Mutating a nanobody against a DprA winged helix protein

The target was a DprA winged helix domain-containing protein from Rhizobiaceae, possibly a single domain of it: MDRFAETEIALLERLRSLKASPDMSINLLDIHAPLDAAGFSTDEVTAVLNALEQDKIAAFIPGRRLLILKELPEA

The starting binder was a nanobody (VHH): QVQLQESGGGLVQAGGSLRLSCKASGIISSIILTTWYRQAPGKERELVALINDEGETMTVDSVKGRFTISRDNVQNTVYLEMNNLKPEDTAVYYCNAQLYDGRTHYWGQGTQVTVSS

This is the structural model for those sequences.
Amino acid sequence: MDRFAETEIALLERLRSLKASPDMSINLLDIHAPLDAAGFSTDEVTAVLNALEQDKIAAFIPGRRLLILKELPEA
Amino acid sequence: QVQLQESGGGLVQAGGSLRLSCKASGIISSIILTTWYRQAPGKERELVALINDEGETMTVDSVKGRFTISRDNVQNTVYLEMNNLKPEDTAVYYCNAQLYDGRTHYWGQGTQVTVSS
């Protein structure tokens, strides 16, 4: 499993622990800080977040927040 | 507690303009994000535009240059100015106000926008 896939699994687990659901927004620090502590850099996590945005699952919005647009992919 | 009332929808010819209003009442000082969504028949609800408590805005690419979001802090009203309307803009438009926790949110009941060709 490549690093992007490992980071994706970790990110989705973090979002599920936050109970992320459509129309909820999340402070990016609540995403990045725990994942950085688990060894996933901001750049690595941002790459996966960009992929979620391209797929219309989430959107970066002003104020350093992520808006959830659709139900997360299942693990 | 926050209550939202949308208004300003209606029937308009393609190329026309409408201004939607989302008036907030209640305990509104905790609102950090006001978002306009829309939902056309048989489609999923989609993001249109948003404004945060610092006045920063975002609009999605499909409406960029045609729609503008703004806020009047005296009237506690968020506006969506829609210009050069197209038939694909036909939908029920909903406003959503979200509190600081990112979870607590309130919905209006929606306002219909119909754009005829």
């Amino acid at each position: 499993m490549d690093r992007f896939a490992e980071t994706e699994i970790a990110l989705l687990e973090r979002l599920r622990s936050l109970k992320a659901s459509p129309d909820m927004s999340i402070n990016l620090l609540d995403i990045h800080a725990p994942l950085d502590a688990a060894g996933f850099s901001t750049d690595e996590v941002t790459a996966v977040l960009n992929a979620l945005e391209q797929d219309k699952i989430a959107a970066f919005i002003p104020g350093r927040r992520l808006l959830i647009l659709k139900e997360l992919p299942e693990a | 507690q926050v209550q939202l009332q949308e208004s300003g929808g209606g029937l308009v010819q393609a190329g026309g303009s409408l201004r939607l209003s989302c008036k907030a009442s209640g305990i509104i000082s905790s609102i950090i994000l006001t978002t306009w969504y829309r939902q056309a028949p048989g489609k999923e609800r989609e993001l249109v535009a948003l404004i945060n408590d610092e006045g920063e805005t975002m609009t999605v690419d499909s409406v960029k240059g045609r729609f503008t979001i703004s806020r009047d802090n005296v009237q506690n009203t968020v506006y969506l100015e829609m210009n050069n309307l197209k038939p694909e803009d036909t939908a029920v438009y909903y406003c959503n106000a979200q509190l600081y926790d990112g979870r607590t949110h309130y919905w209006g009941q929606g306002t219909q926008v119909t754009v005829s060709s």

The site lay mainly on target strands, taking in D23, M24 and S25, then I61, R65 and L67, along with the loop residues P62 and L69 and the helix residue L18. The binder's CDR3 met L18 and the stretch from D23 to S25, CDR1 lay against I61 and R65, and CDR2 covered I61 and P62. From the binder's framework, R45 and W107 engaged target D23, while L47 rested on target L67 and L69. Numbering is sequential along each chain and follows no antibody scheme.

All structures and outcomes here came from computation, and none was measured in an experiment. Each candidate carried one mutation and was compared with the reference, the best design up to that point.

Candidate 1. Engineered into the starting design, the G102N mutation loosened predicted binding to the target. G102, in CDR3, had formed a backbone-to-backbone hydrogen bond with target S25. Asparagine bonded to target R65 instead, and binder Q98 lost its bond to the target D23 backbone, although binder Y37 came against D23. The new contacts apparently could not replace the backbone bonds.

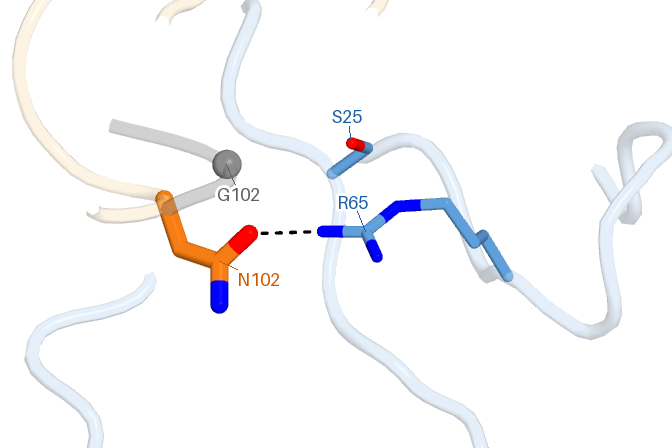
G102N with target S25 and R65, showing the old side chain in gray, the new one in orange and target residues in blue. The close-ups each come from a single predicted structure, whose polar contacts are dashed; the discussion ignores those that don't recur across predictions.

Candidate 2. The modelled interaction between the target and the R103S variant suffered severely. In CDR3, R103 had hydrogen-bonded to the backbone of target L18 and lain against target M24. With serine, no reliable binding arrangement emerged. Its side chain was probably too short for either job.

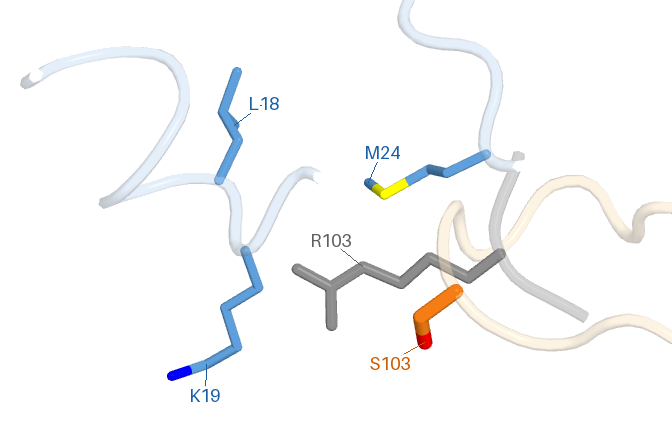
R103S beside target L18, K19 and M24.

Candidate 3. When E56D was applied, binding was expected to weaken. This CDR2 residue rested on target P62 as either glutamate or aspartate. The mutation kept the charge and removed one methylene group, but the contacts did not explain the loss.

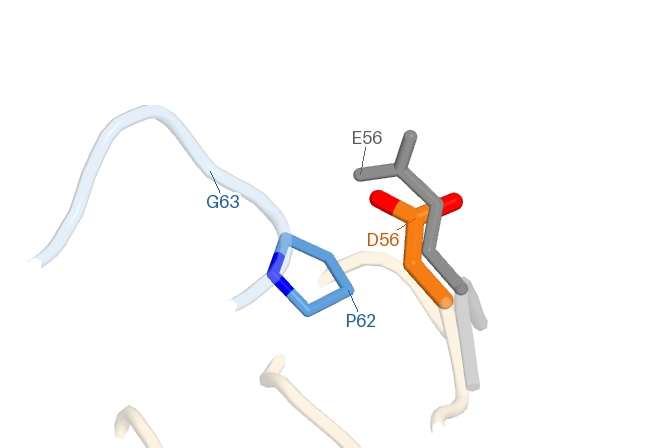
E56D next to target P62 and G63.

Candidate 4. Introduced into the reference, N52S loosened computed binding. N52, in CDR2, had only grazed target P62 and G63, yet the serine variant could not be placed on the target with confidence. Asparagine may have helped shape the loop, since its direct contacts offered little explanation.

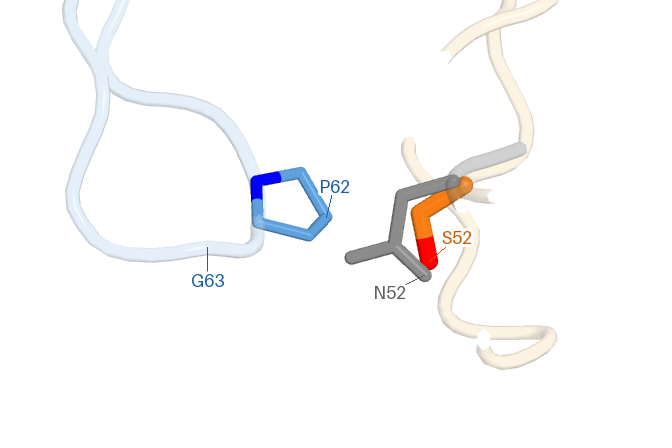
N52S with target P62 and G63.

Candidate 5. The predicted interaction between the target and the I32M variant benefited. Both side chains at this CDR1 position lay against target R65, and flexible, unbranched methionine perhaps fitted better along the arginine. The contacts alone showed no gain: binder M58 left target I61, and binder Q98 lost its bond to the target S25 backbone. I32M was carried forward in the new reference.

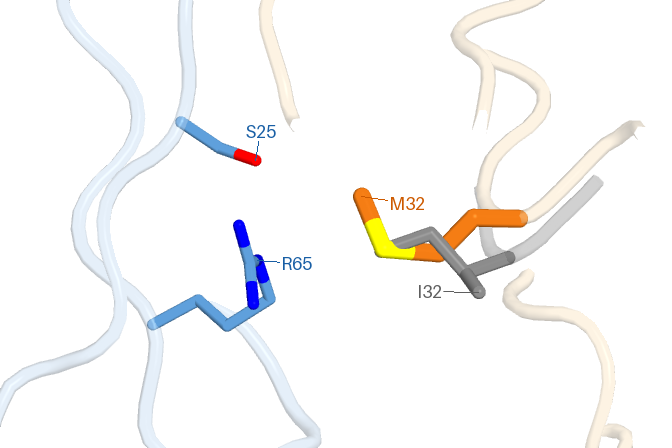
I32M near target S25 and R65.

Candidate 6. With Q98Y applied, binding was expected to weaken greatly. Q98, in CDR3, had hydrogen-bonded to target S25 and the backbone of target D23. Tyrosine leaned on target D23 and L67 but made neither bond, suggesting that aromatic bulk was a poor substitute for a well-placed amide.

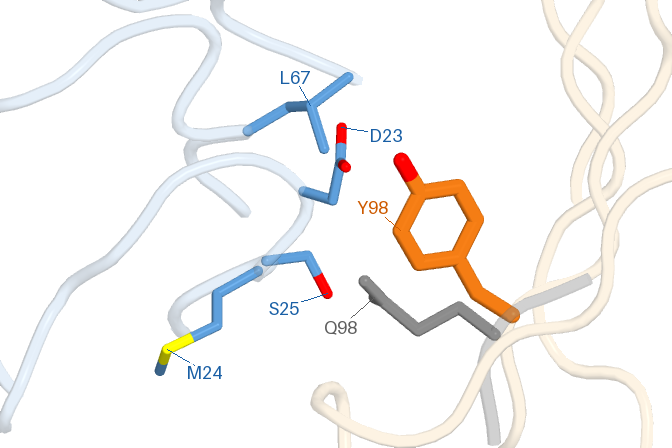
Q98Y among target D23, M24, S25 and L67.

Candidate 7. Built into the reference, Q98D sharply loosened predicted binding. Where glutamine had bonded to target D23 and S25, aspartate yielded no dependable model of the complex. It is shorter, lacks a side-chain hydrogen bond donor and would bring negative charge near D23, any of which could have contributed.

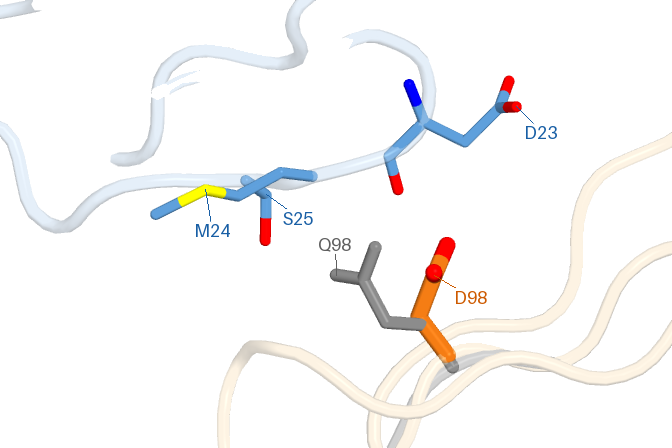
Q98D laid onto the earlier design's pose, with target D23, M24 and S25.

Candidate 8. The computed interaction between the target and the M32D variant suffered. Aspartate replaced methionine's packing against target R65 with a salt bridge to the same residue. Pairing charges means stripping some water from both, and here that cost, together with the lost nonpolar contact, may have outweighed the attraction.

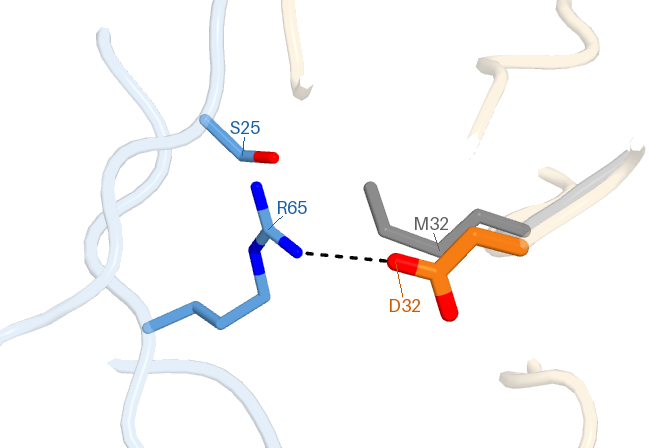
M32D near target S25 and R65.

Candidate 9. When R103K was applied, the hold on the target was predicted to weaken. Lysine still lay against target M24 but lacked arginine's hydrogen bond to the target L18 backbone. The loss was milder than with serine, which suggested that the long stem and the guanidinium tip each contributed.

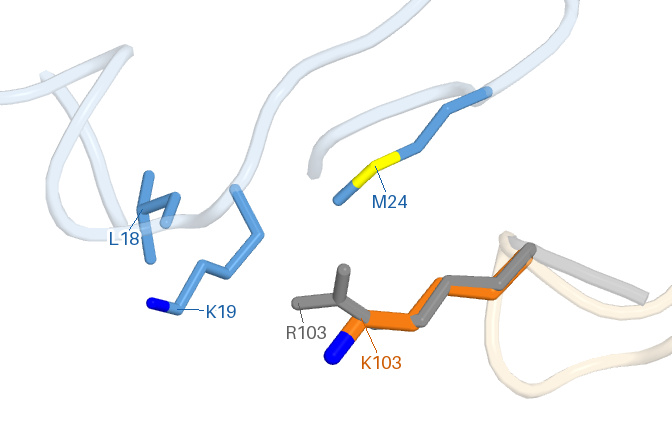
R103K beside target L18, K19 and M24.

Candidate 10. Engineered into the reference, G102Y greatly loosened modelled binding. Glycine had paired its backbone with that of target S25, whereas the tyrosine variant found no convincing position on the target. Such a close approach of two backbones probably left little room for a ring.

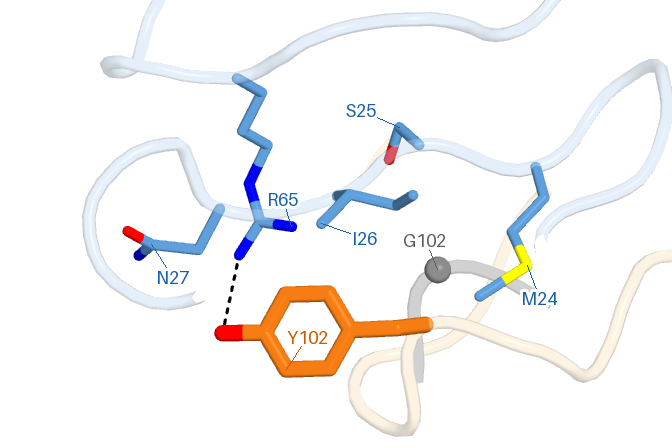
G102Y with target M24, S25, I26, N27 and R65.

Candidate 11. The predicted interaction between the target and the G102N variant, now on the M32 background, suffered heavily. The reference had its backbone bond from G102 to target S25, but this time asparagine gave no trustworthy complex. The direction matched candidate 1, though the contacts did not explain the larger loss.

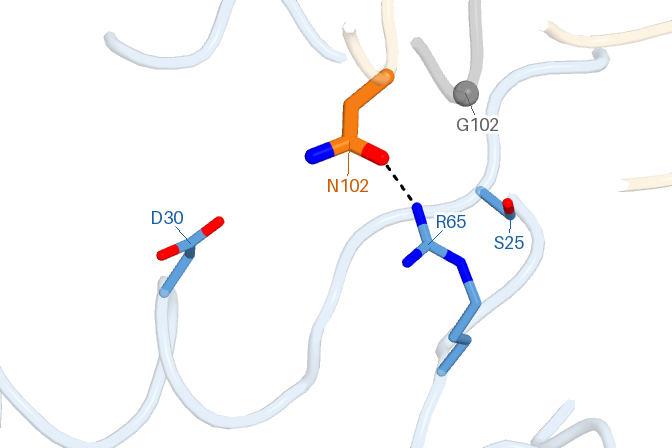
G102N with the target's S25, D30 and R65.

Candidate 12. When G102V was applied, binding was expected to weaken sharply. Valine only brushed target M24, S25 and R65, and the backbone pairing with S25 disappeared. Binder Q98 exchanged its bond to the target D23 backbone for one to the S25 backbone and settled against M24 and S25. Since polar, aromatic and branched replacements all fared worse, the position seemed to need glycine's small size or backbone freedom.

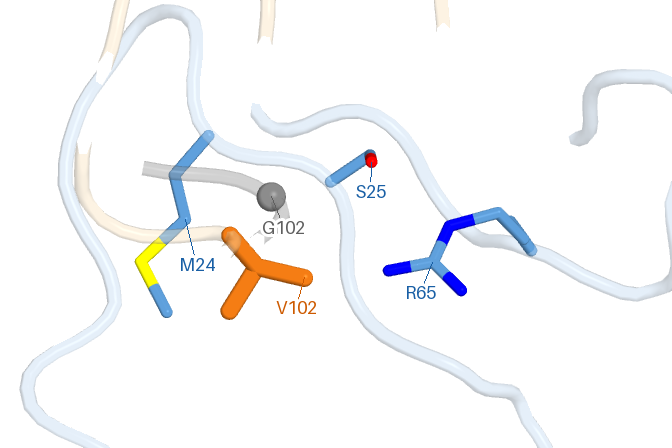
G102V among target M24, S25 and R65.

Candidate 13. Placed in the reference, T57Y loosened predicted binding. Threonine and tyrosine at this CDR2 position each made only glancing contact with target P62, and binder M58 regained its contact with target I61. Nothing in these contacts accounted for the decline.

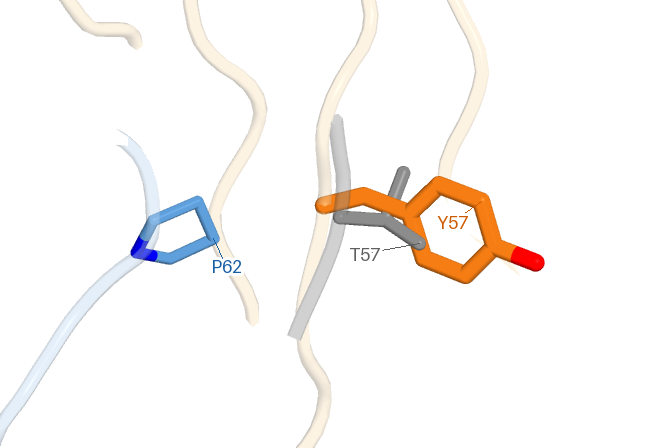
T57Y alongside target P62.

Candidate 14. The modelled interaction between the target and the S30D variant benefited. This CDR1 position made no lasting contact with the target before or after, so the cause was unclear. A longer-range electrostatic effect or a change in the loop's preferred shape was possible. S30D joined I32M in the reference.

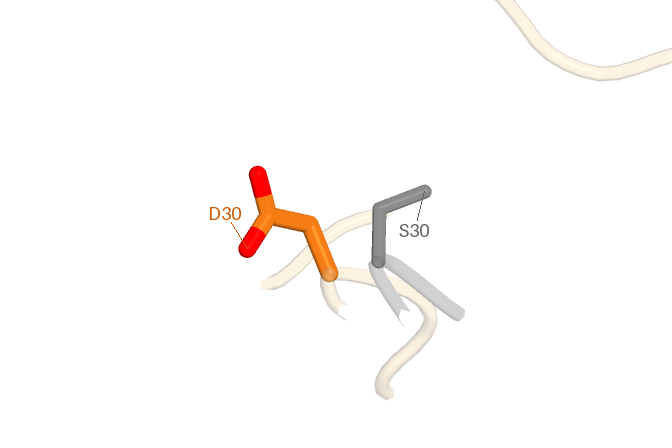
S30D on the binder, with no target residue close enough to be drawn.

Candidate 15. When E56D was applied to this updated reference, binding was again expected to weaken. Aspartate kept the contact with target P62, and binder R103 even added a hydrogen bond to the target K19 backbone. The contacts left the loss unexplained, but its recurrence suggested that glutamate's extra reach mattered.

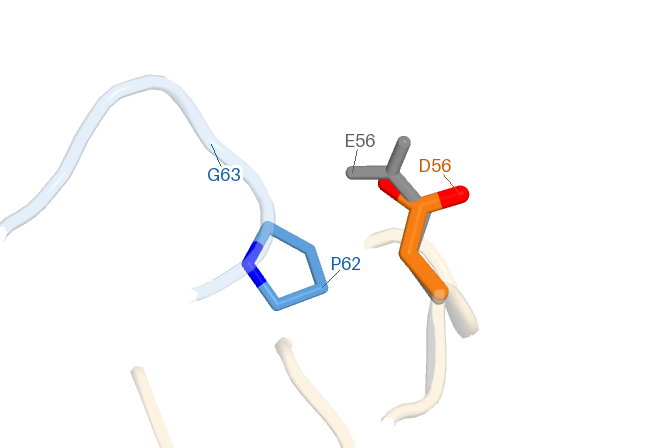
E56D beside target P62 and G63.

Candidate 16. Engineered into the reference, the reversion M32I loosened computed binding. Isoleucine lay against target R65 as methionine had, and binder M58 returned to target I61. The preference for methionine therefore held with binder D30 present, and a restored contact did not guarantee a better prediction.

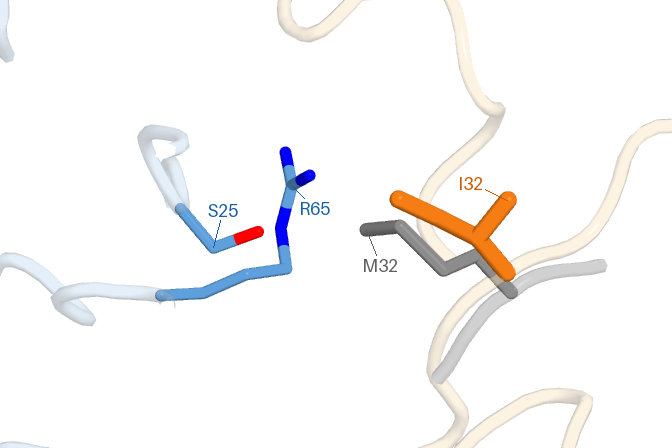
M32I near target S25 and R65.

Candidate 17. The predicted interaction between the target and the N52D variant suffered. Asparagine had skimmed target P62 and G63, while aspartate skimmed only P62, and binder M58 lost its packing against that proline. Together with N52S, this suggested that the amide helped arrange its CDR2 neighbours.

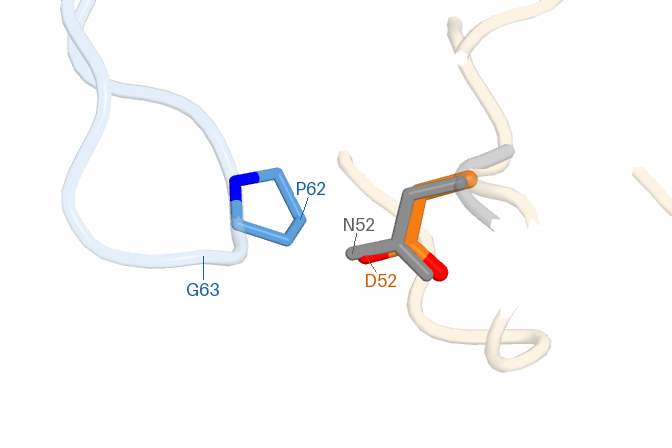
N52D with target P62 and G63.

Candidate 18. When H105N was applied, binding was expected to strengthen. In the reference, this CDR3 histidine had made only marginal contact with target P22 and D23. Asparagine hydrogen-bonded to the D23 backbone, although binder Y37 lost a hydrogen bond to D23. The smaller amide probably suited this stretch of target backbone better than the ring, and H105N was kept.

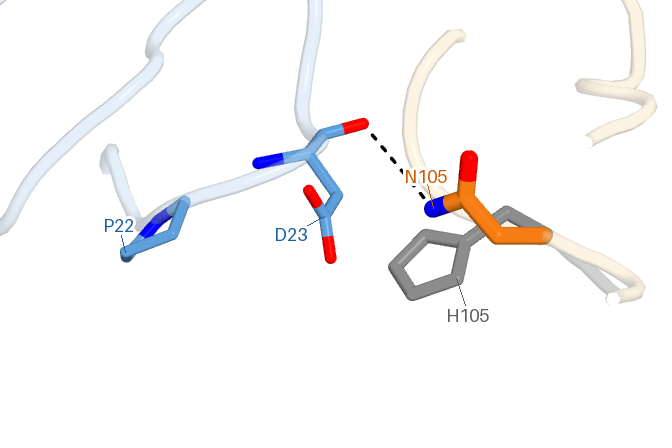
H105N next to target P22 and D23.

The best design overall combined S30D/I32M/H105N: QVQLQESGGGLVQAGGSLRLSCKASGIISDIMLTTWYRQAPGKERELVALINDEGETMTVDSVKGRFTISRDNVQNTVYLEMNNLKPEDTAVYYCNAQLYDGRTNYWGQGTQVTVSS

It was predicted to bind far better than the starting design, and its interface was modelled with confidence. That interface also included a salt bridge from binder framework E44 to target K70, which could not be assigned to any one mutation.

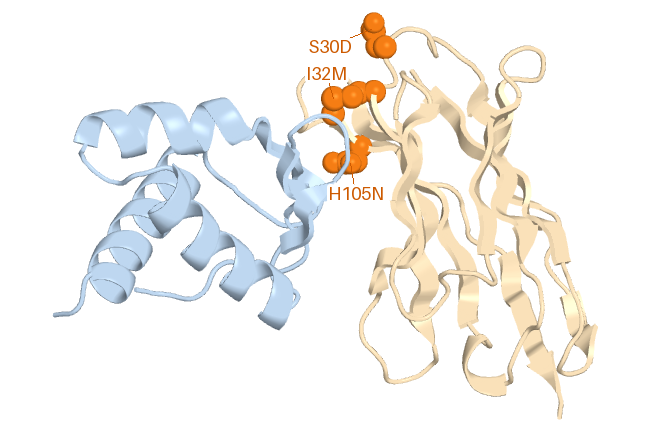
The whole final complex, with the target in pale blue, the binder in pale orange and the side chains changed by S30D/I32M/H105N as orange spheres.

Above all, the predictions favored a CDR3 that hydrogen-bonded to the target's backbone. That meant glycine at binder position 102 to pair with target S25, glutamine at 98 and asparagine at 105 to reach target D23, and arginine at 103 to lie on target M24 and bond to target L18. Every large loss came from changing position 98, 102 or 103.

Around that core, the models favored methionine at binder position 32 against target R65, glutamate at 56 against target P62, asparagine at 52 and, without steady contact, aspartate at 30. Binder L33, L47, L50 and M58 supplied nonpolar cover for target I61, P62, L67 and L69, while binder R45 and W107 engaged target D23, though none of these positions was varied. The predictions argued against adding a side chain at 102, shortening 56 or 103, replacing the amides at 52 and 98, placing tyrosine at 57, or trading the packing at 32 for a salt bridge.